Shaping a minibinder against a bacterial SnoaL-like protein

Our target is a bacterial SnoaL-like domain-containing protein: MLFENQGRKNIGIIEAWVDAFNRADAQLLASLYAEGATNHLMMQQPVIGRSNIREAFQQEFEEAQMFCIIEKIEGENHWATLEWKDPNGLKGHGYFEIKDEKIVFQRGYWDKLSFLHFHSPNQSRN

Our starting design is a minibinder of 64 residues: PKSPEQIEIGRLAYILRILEEAAPGVLEEEDVPDEEPEQPFNLSKKEMKEVMINIKERLKRLLQ

This is the structural model for those sequences.
Amino acid sequence: MLFENQGRKNIGIIEAWVDAFNRADAQLLASLYAEGATNHLMMQQPVIGRSNIREAFQQEFEEAQMFCIIEKIEGENHWATLEWKDPNGLKGHGYFEIKDEKIVFQRGYWDKLSFLHFHSPNQSRN
Amino acid sequence: PKSPEQIEIGRLAYILRILEEAAPGVLEEEDVPDEEPEQPFNLSKKEMKEVMINIKERLKRLLQ
Repeated sequence: MLFENQGRKNIGIIEAWVDAFNRADAQLLASLYAEGATNHLMMQQPVIGRSNIREAFQQEFEEAQMFCIIEKIEGENHWATLEWKDPNGLKGHGYFEIKDEKIVFQRGYWDKLSFLHFHSPNQSRN
Repeated sequence: PKSPEQIEIGRLAYILRILEEAAPGVLEEEDVPDEEPEQPFNLSKKEMKEVMINIKERLKRLLQ
């Protein structure tokens, strides 16, 4: 009963995460995290705590209007993964650990080859 | 609502800030060693410098 729905609930949490991100709503996005959650995005220092995570996203949204297109979500009892792209084709990956329907740990990456394609001098072939 | 150009400026500035925090002072280094990053999925210091140079040139053209 609960076992059959847990992966689906975790997928739903990631869908809510993407929705909040695409709305640039740092308060709503942070509400998906546990109070002591850690978010460790590529090349950045870990951000610890729901409040600090909210502030980090608020700063990002003030600097950039990013958009996340879901390519794939996988959900299991205690974790979920997200494969995404932006409208230009820049790709990324997210890993989320989930407890009590809150994100307790997140690790995120831009796909290195995709990132270098868009931002390296060799990308000029576009 | 922001124009596509303003959105691109914001994205580039954001990425530049992340790289500058990850590799402080790398733009002032003439000969950055071609060393592997601590983790294989991270950018190397040399790759970060090359990206930062490219981003700064793109920003210059967009901001004129």

Let's look at the site. The target offers an acidic side, with E60, E63 and D86, and a hydrophobic surface that includes M43, W110, F115 and L116, with the basic K112 alongside. The binder's first helix spans the acidic side and part of that surface. Its connecting loop passes target Y109, and its second helix lies along the target from K112 to P121.

Every structure and outcome here is computed, and none has been confirmed by experiment. Each variant is made from the best design so far, which we'll call the template, and is compared with it.

We begin with K2N, which is predicted to be about equivalent to the template. The binder's lysine sits in the loop before the first helix and only grazes target E62 and E63, while the asparagine just brushes target Q65. Neither seems to contribute much, and we keep K2.

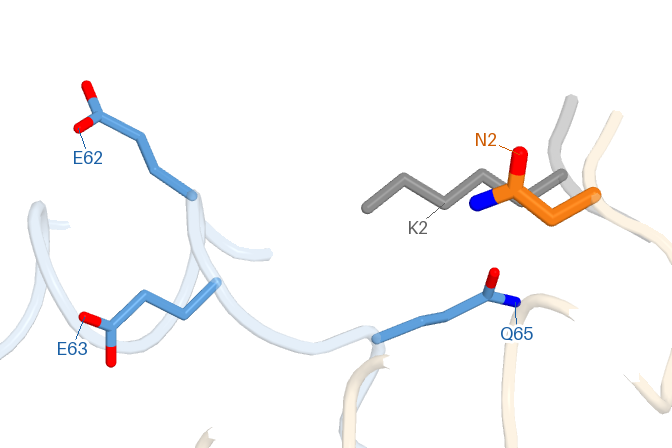
K2N near target E62, E63 and Q65, with the old side chain gray, the new one orange and target residues blue. The close-ups each come from a single predicted structure, whose polar contacts are dashed; some don't hold up in repeat predictions, and the text doesn't count them.

In silico, Y14N should lower affinity for the target. This tyrosine, on the first helix, hydrogen-bonds to target E60 and rests against E60, E63, A64 and W110. With asparagine, the binder cannot be placed reliably, so we have to reason from what is removed. A short amide can form hydrogen bonds, but it probably matches neither the reach nor the broad face of the ring. Y14 stays.

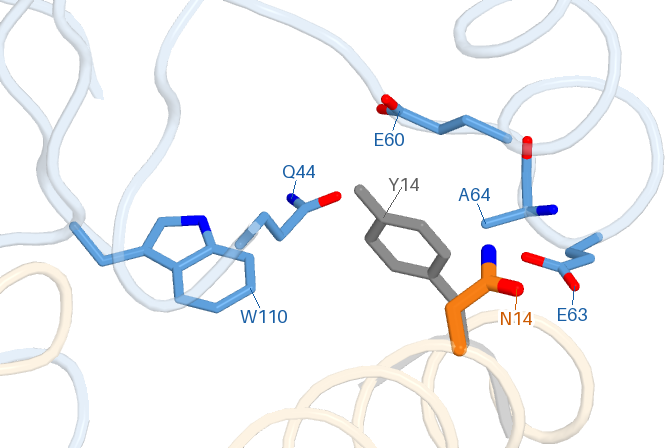
Y14N overlaid on the template's pose, with target Q44, E60, E63, A64 and W110.

R11I comes out as a large predicted regression from the template. Also on the first helix, the arginine lies against target M66 and forms a salt bridge with target D86. Isoleucine offers hydrocarbon, but it is shorter and uncharged, and the variant has no dependable binding geometry. Losing the reach to that aspartate is a plausible cause, and the arginine remains.

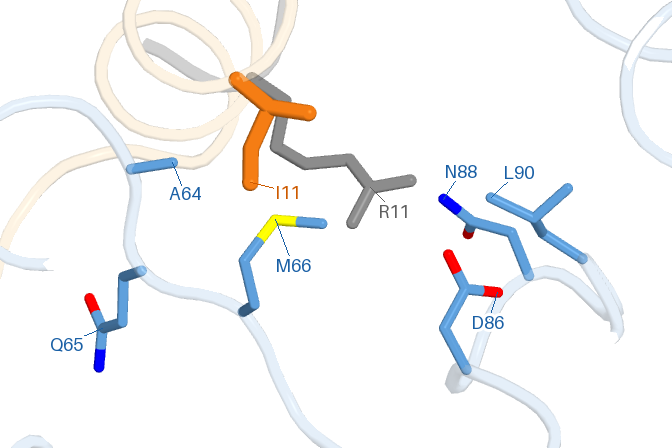
R11I overlaid on the template's pose, with target residues including M66, D86 and L90.

Next to the template, the F41R variant is expected to bind about equally well. In the binder's loop, phenylalanine leans on target Y109, and arginine does the same. Elsewhere, binder E50 picks up a contact with target P121. Apparently position 41 does not require an aromatic ring, but with no clear gain the template is unchanged.

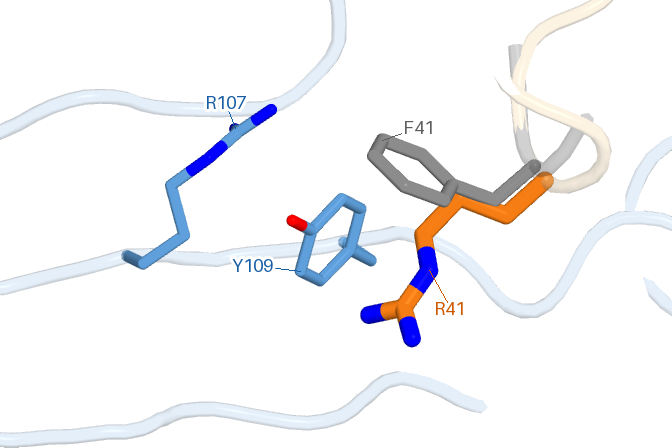
F41R beside target R107 and Y109.

Scoring I7V+R11H+E47K suggests far poorer binding. In the template, I7 only skims target Q65, whereas R11 pairs with target D86, and E47, on the second helix, pairs with target K112. Histidine is short and mostly neutral, and a lysine at 47 would face another lysine. Both salt bridges may therefore be lost, though we have no trustworthy structure and cannot divide the blame. We keep none of the three.

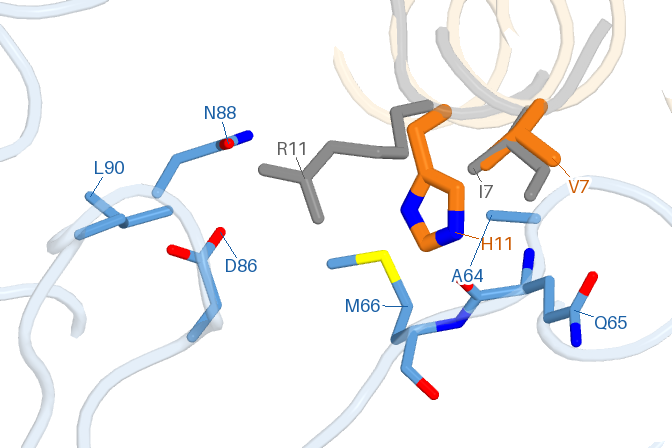
R11H and I7V overlaid on the template's pose, with target residues including Q65, M66 and D86.

After R17E, predicted binding to the target is, tentatively, reduced. From the first helix, R17 lies along target E63 and makes a salt bridge with it. The variant's placement is uncertain, but reversing the charge would bring two carboxylates together, likely turning an attraction into a repulsion. We stay with R17.

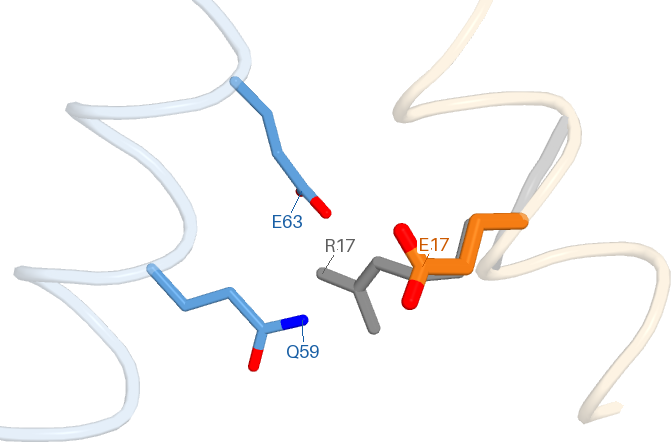
R17E overlaid on the template's pose, with target Q59 and E63.

For R11F+N54Q against the template, the computed verdict is far worse. Phenylalanine cannot replace the arginine's salt bridge to target D86. On the second helix, N54 hydrogen-bonds to the backbone of target H119 and touches target P121, an arrangement that the longer glutamine might upset. No convincing complex emerges, and either substitution could contribute, although the result echoes R11I. Both are dropped.

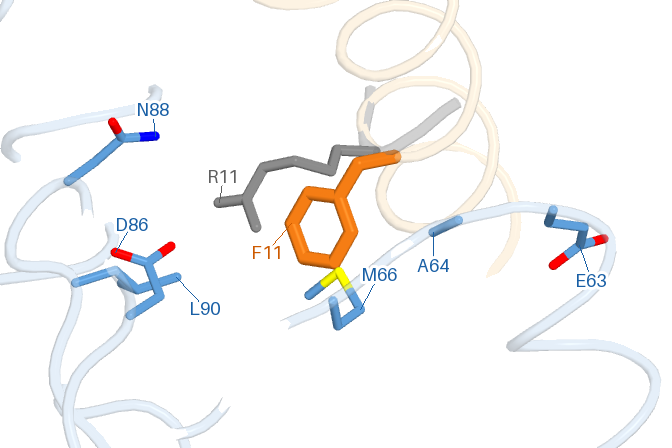
R11F overlaid on the template's pose, with target residues including M66, D86 and L90.

By calculation, G10F+V51Y should lower affinity sharply. Binder G10, in the first helix, makes only glancing contact with target E63 and A64, while binder V51, in the second, nestles against target F115 and H119. Two large rings may simply crowd the helices away from the target. That is a guess, since the variant has no reliable pose and neither substitution is tested alone. The template stands.

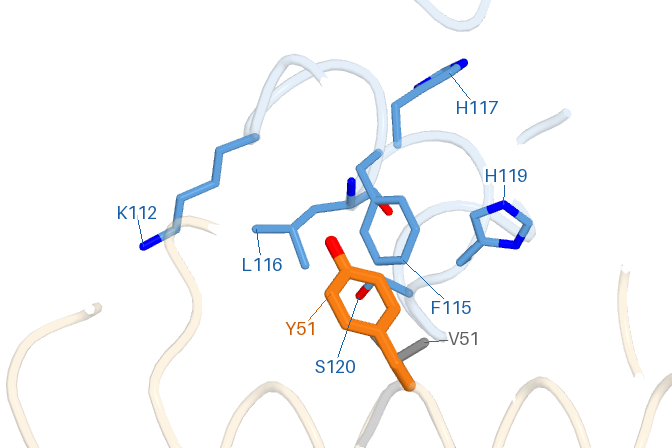
V51Y overlaid on the template's pose, with target residues including F115, L116 and H119.

I55F registers as a predicted improvement on the template. The isoleucine, on the second helix, hardly reaches target H119, but phenylalanine settles against target L90, F115 and F118. The neighbours adjust too. Binder L12 gains target F118, binder L43 trades target F115 and L116 for W110, and binder V51 trades target H119 for L16. The ring appears to cover a hydrophobic patch that isoleucine leaves unused. This variant becomes our template.

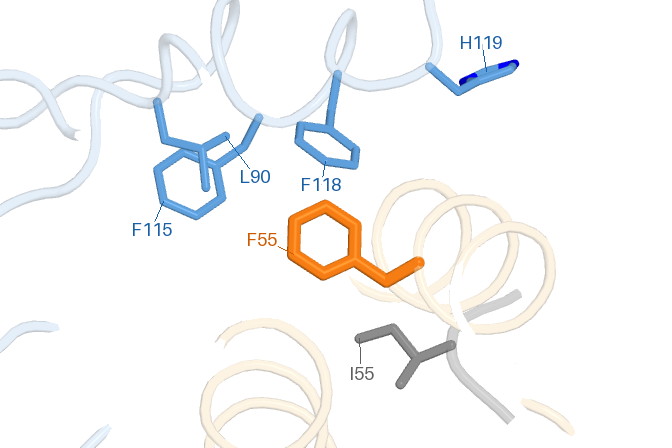
I55F with target L90, F115, F118 and H119.

Beside that template, the R11D+F55E variant is modelled as binding far worse. At this stage R11 hydrogen-bonds to the backbone of target Q65 and touches target M66 and P87. Aspartate would put a short acid near the target's acidic side, and glutamate would push a charge into the hydrophobic patch that F55 covers. Either could explain why no clear binding mode appears, and we keep R11 and F55.

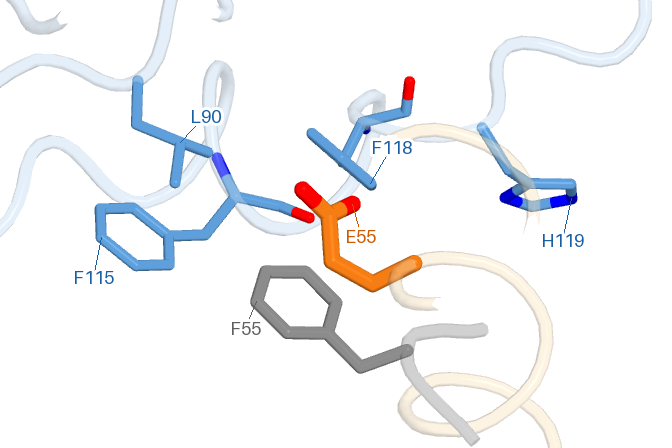
F55E overlaid on the template's pose, with target L90, F115, F118 and H119.

The calculation for Q39D+F41G suggests better binding. In the binder's loop, Q39 has a hydrogen bond to target R107. Aspartate turns that into a salt bridge, and also touches and hydrogen-bonds to target Y109. Glycine gives up most of the ring's contact with that tyrosine, while binder P40 gains a backbone hydrogen bond to target K112, and binder N54 bonds to the backbone of target F118. Perhaps the acid supplies attraction while glycine lets the loop settle, but we can't separate their effects. Both are carried forward.

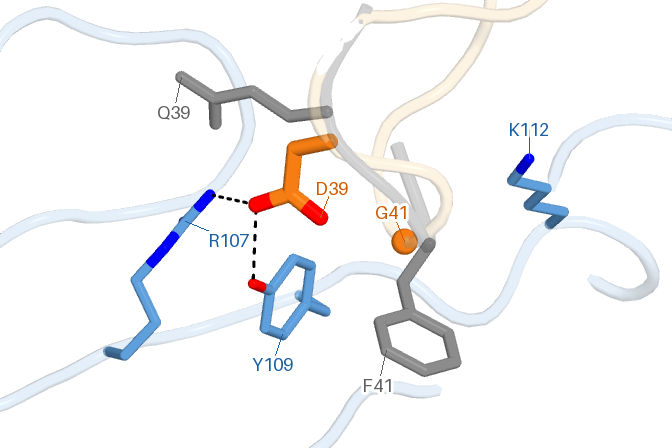
Q39D and F41G with target R107, Y109 and K112.

Binding after I7V+E8L+N42K is greatly reduced, at least in prediction. On the first helix, I7 now rests on target Q65, and E8 lightly brushes target N88 and F118. In the loop, N42 touches target M43 and hydrogen-bonds to target R107, with a backbone bond to target K112 as well. A lysine between those two basic residues looks unfavorable, but with three substitutions and no secure pose, that remains a suspicion. All three are set aside.

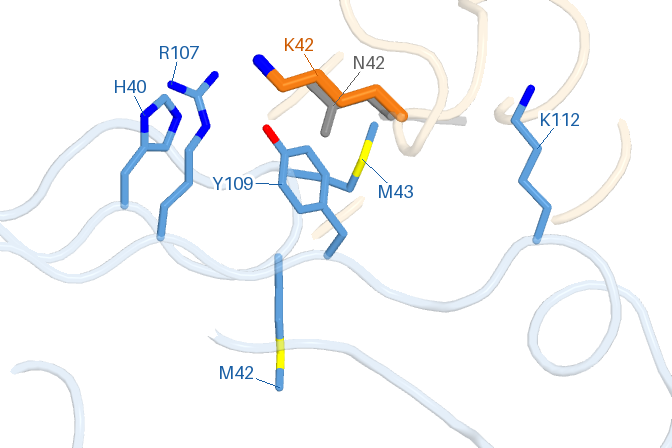
N42K with target residues including M43, R107 and K112.

N42E enters as a computed improvement on the template. Glutamate keeps the contact with target M43 and the backbone bond to target K112, adds contact with target M42, and replaces the hydrogen bond to target R107 with a salt bridge. Further off, binder I18 gains target M43, binder Y14 loses target M66, and binder N54 shifts its hydrogen bond from the backbone of target F118 to that of L116. Matching the target's positive charge is the likely benefit, which also fits the poor showing of the variant with lysine here. We adopt E42.

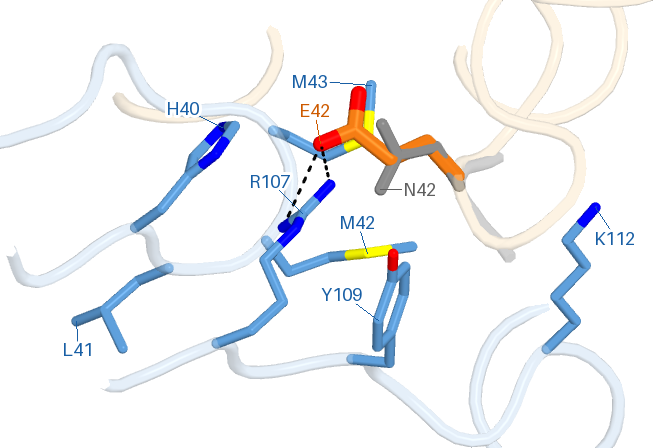
N42E with target residues including M42, M43, R107 and K112.

Compared with the template, the L19I variant is predicted to bind worse. Leucine reaches from the first helix to target W110, whereas isoleucine holds no consistent contact with the target. Binder L43 and F55 gain target M42 and H119 respectively, but binder R11 and L12 lose target P87 and F118. Leucine and isoleucine have the same atoms, so shape seems to matter: branching nearer the backbone may keep the side chain from meeting the tryptophan. L19 is retained.

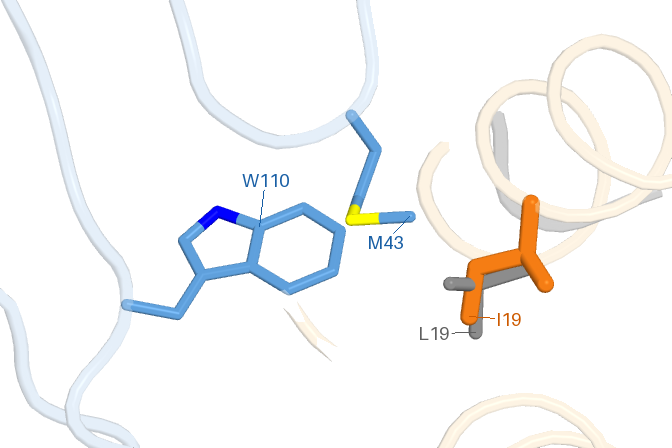
L19I beside target M43 and W110.

Scoring E47R points to much poorer binding. The binder's glutamate forms a salt bridge with target K112 and lies against target L116. Arginine would set a positive charge beside that lysine, and the complex can no longer be modelled with confidence. Repulsion is a reasonable reading, consistent with the earlier variant containing E47K, and this time the reversal is tested alone. We keep E47.

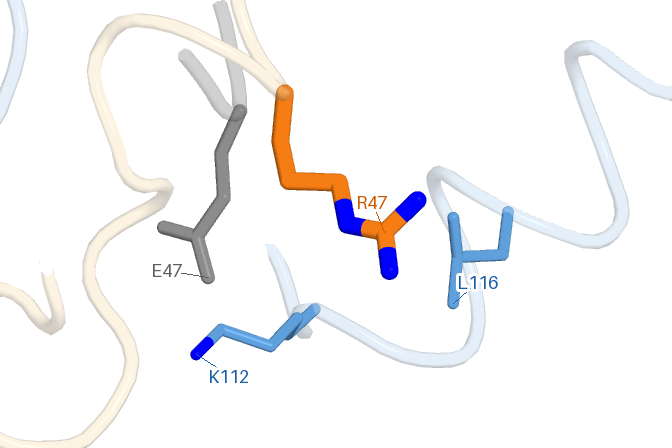
E47R overlaid on the template's pose, with target K112 and L116.

With I15V+G41S+R58I, predicted binding is, tentatively, improved. On the first helix, valine preserves the isoleucine's contacts with target W110 and F115. In the loop, serine rests on target Y109, which glycine scarcely reaches. On the second helix, isoleucine keeps the arginine's contact with target F118 and adds S120. Meanwhile binder K2 meets target Q65, and binder E8 touches target F118 and hydrogen-bonds to S120. Binder R11 lets go of target Q65 and P87, and binder Y14 of target E63. The interface seems to reseat itself, with no one substitution able to claim the credit, and all three join the template.

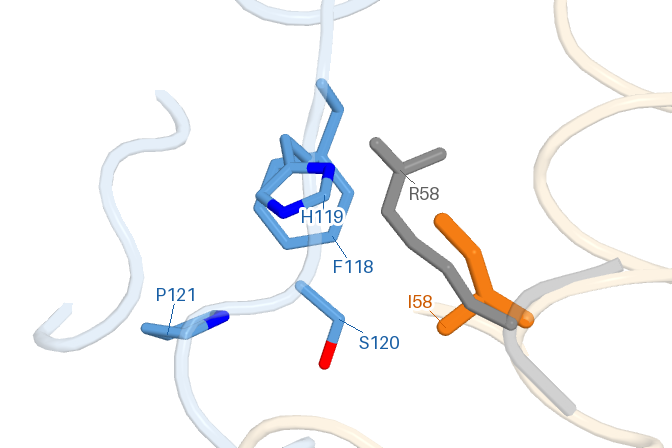
R58I with target F118, H119, S120 and P121.

Evaluating E5F suggests far weaker predicted binding. Near the start of the first helix, the glutamate touches target N122 and forms a salt bridge with target R125. Phenylalanine finds no lasting partner, and binder E8, R11 and I18 lose contact with target F118, L90 and M43 respectively. The charge pair may pin this end of the helix and so support the packing along it. E5 stays.

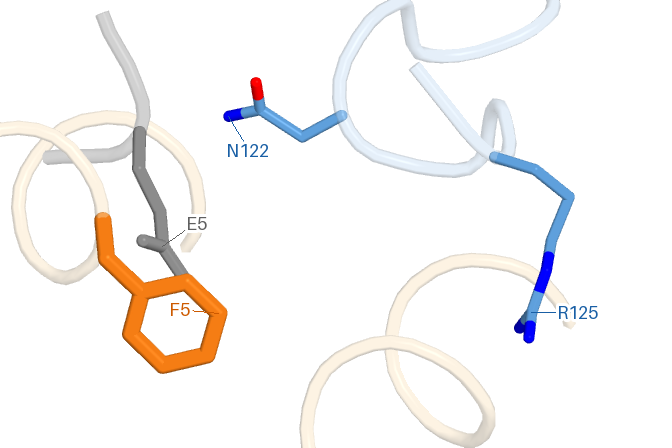
E5F beside target N122 and R125.

The best design overall, then, carries I15V+Q39D+F41S+N42E+I55F+R58I relative to the start. Its interface is modelled with confidence, and it is predicted to bind far better than the starting design.

Here is its sequence: PKSPEQIEIGRLAYVLRILEEAAPGVLEEEDVPDEEPEDPSELSKKEMKEVMINFKEILKRLLQ

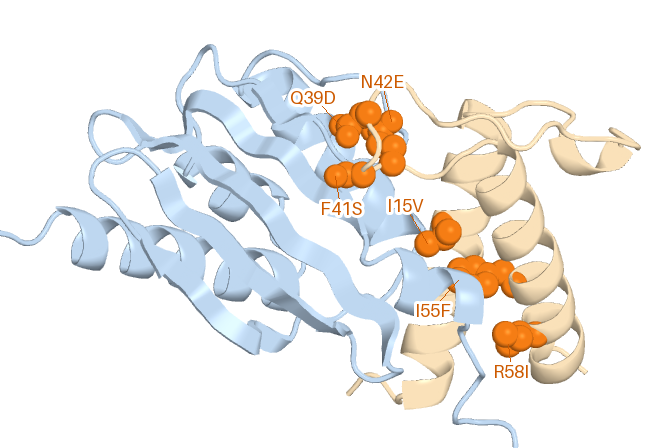
The whole final complex, with the target pale blue, the binder pale orange and the side chains that differ from the start as orange spheres.

So what does this target want from a binder? The predictions favor charges matched to each part of the site. That means binder arginines at 11 and 17 facing target D86 and E63, binder acids at 39 and 42 around target R107, and binder glutamates at 47 and 5 facing target K112 and R125.

They also favor side chains shaped to the surface: a tyrosine at binder position 14 for packing and hydrogen bonding, a leucine at 19 against target M43 and W110, and a phenylalanine at 55 against target L90, F115 and F118. Modest aliphatic residues serve at binder positions 15, 51 and 58, and position 41 accepts several kinds of side chain.

What the predictions advise against is reversing or removing the paired charges, shortening the binder's Y14, or moving the branch of its L19. On the less certain evidence of combined substitutions, they also discourage a positive charge at binder position 42, an acid at 55, and bulky rings at 10 and 51 together.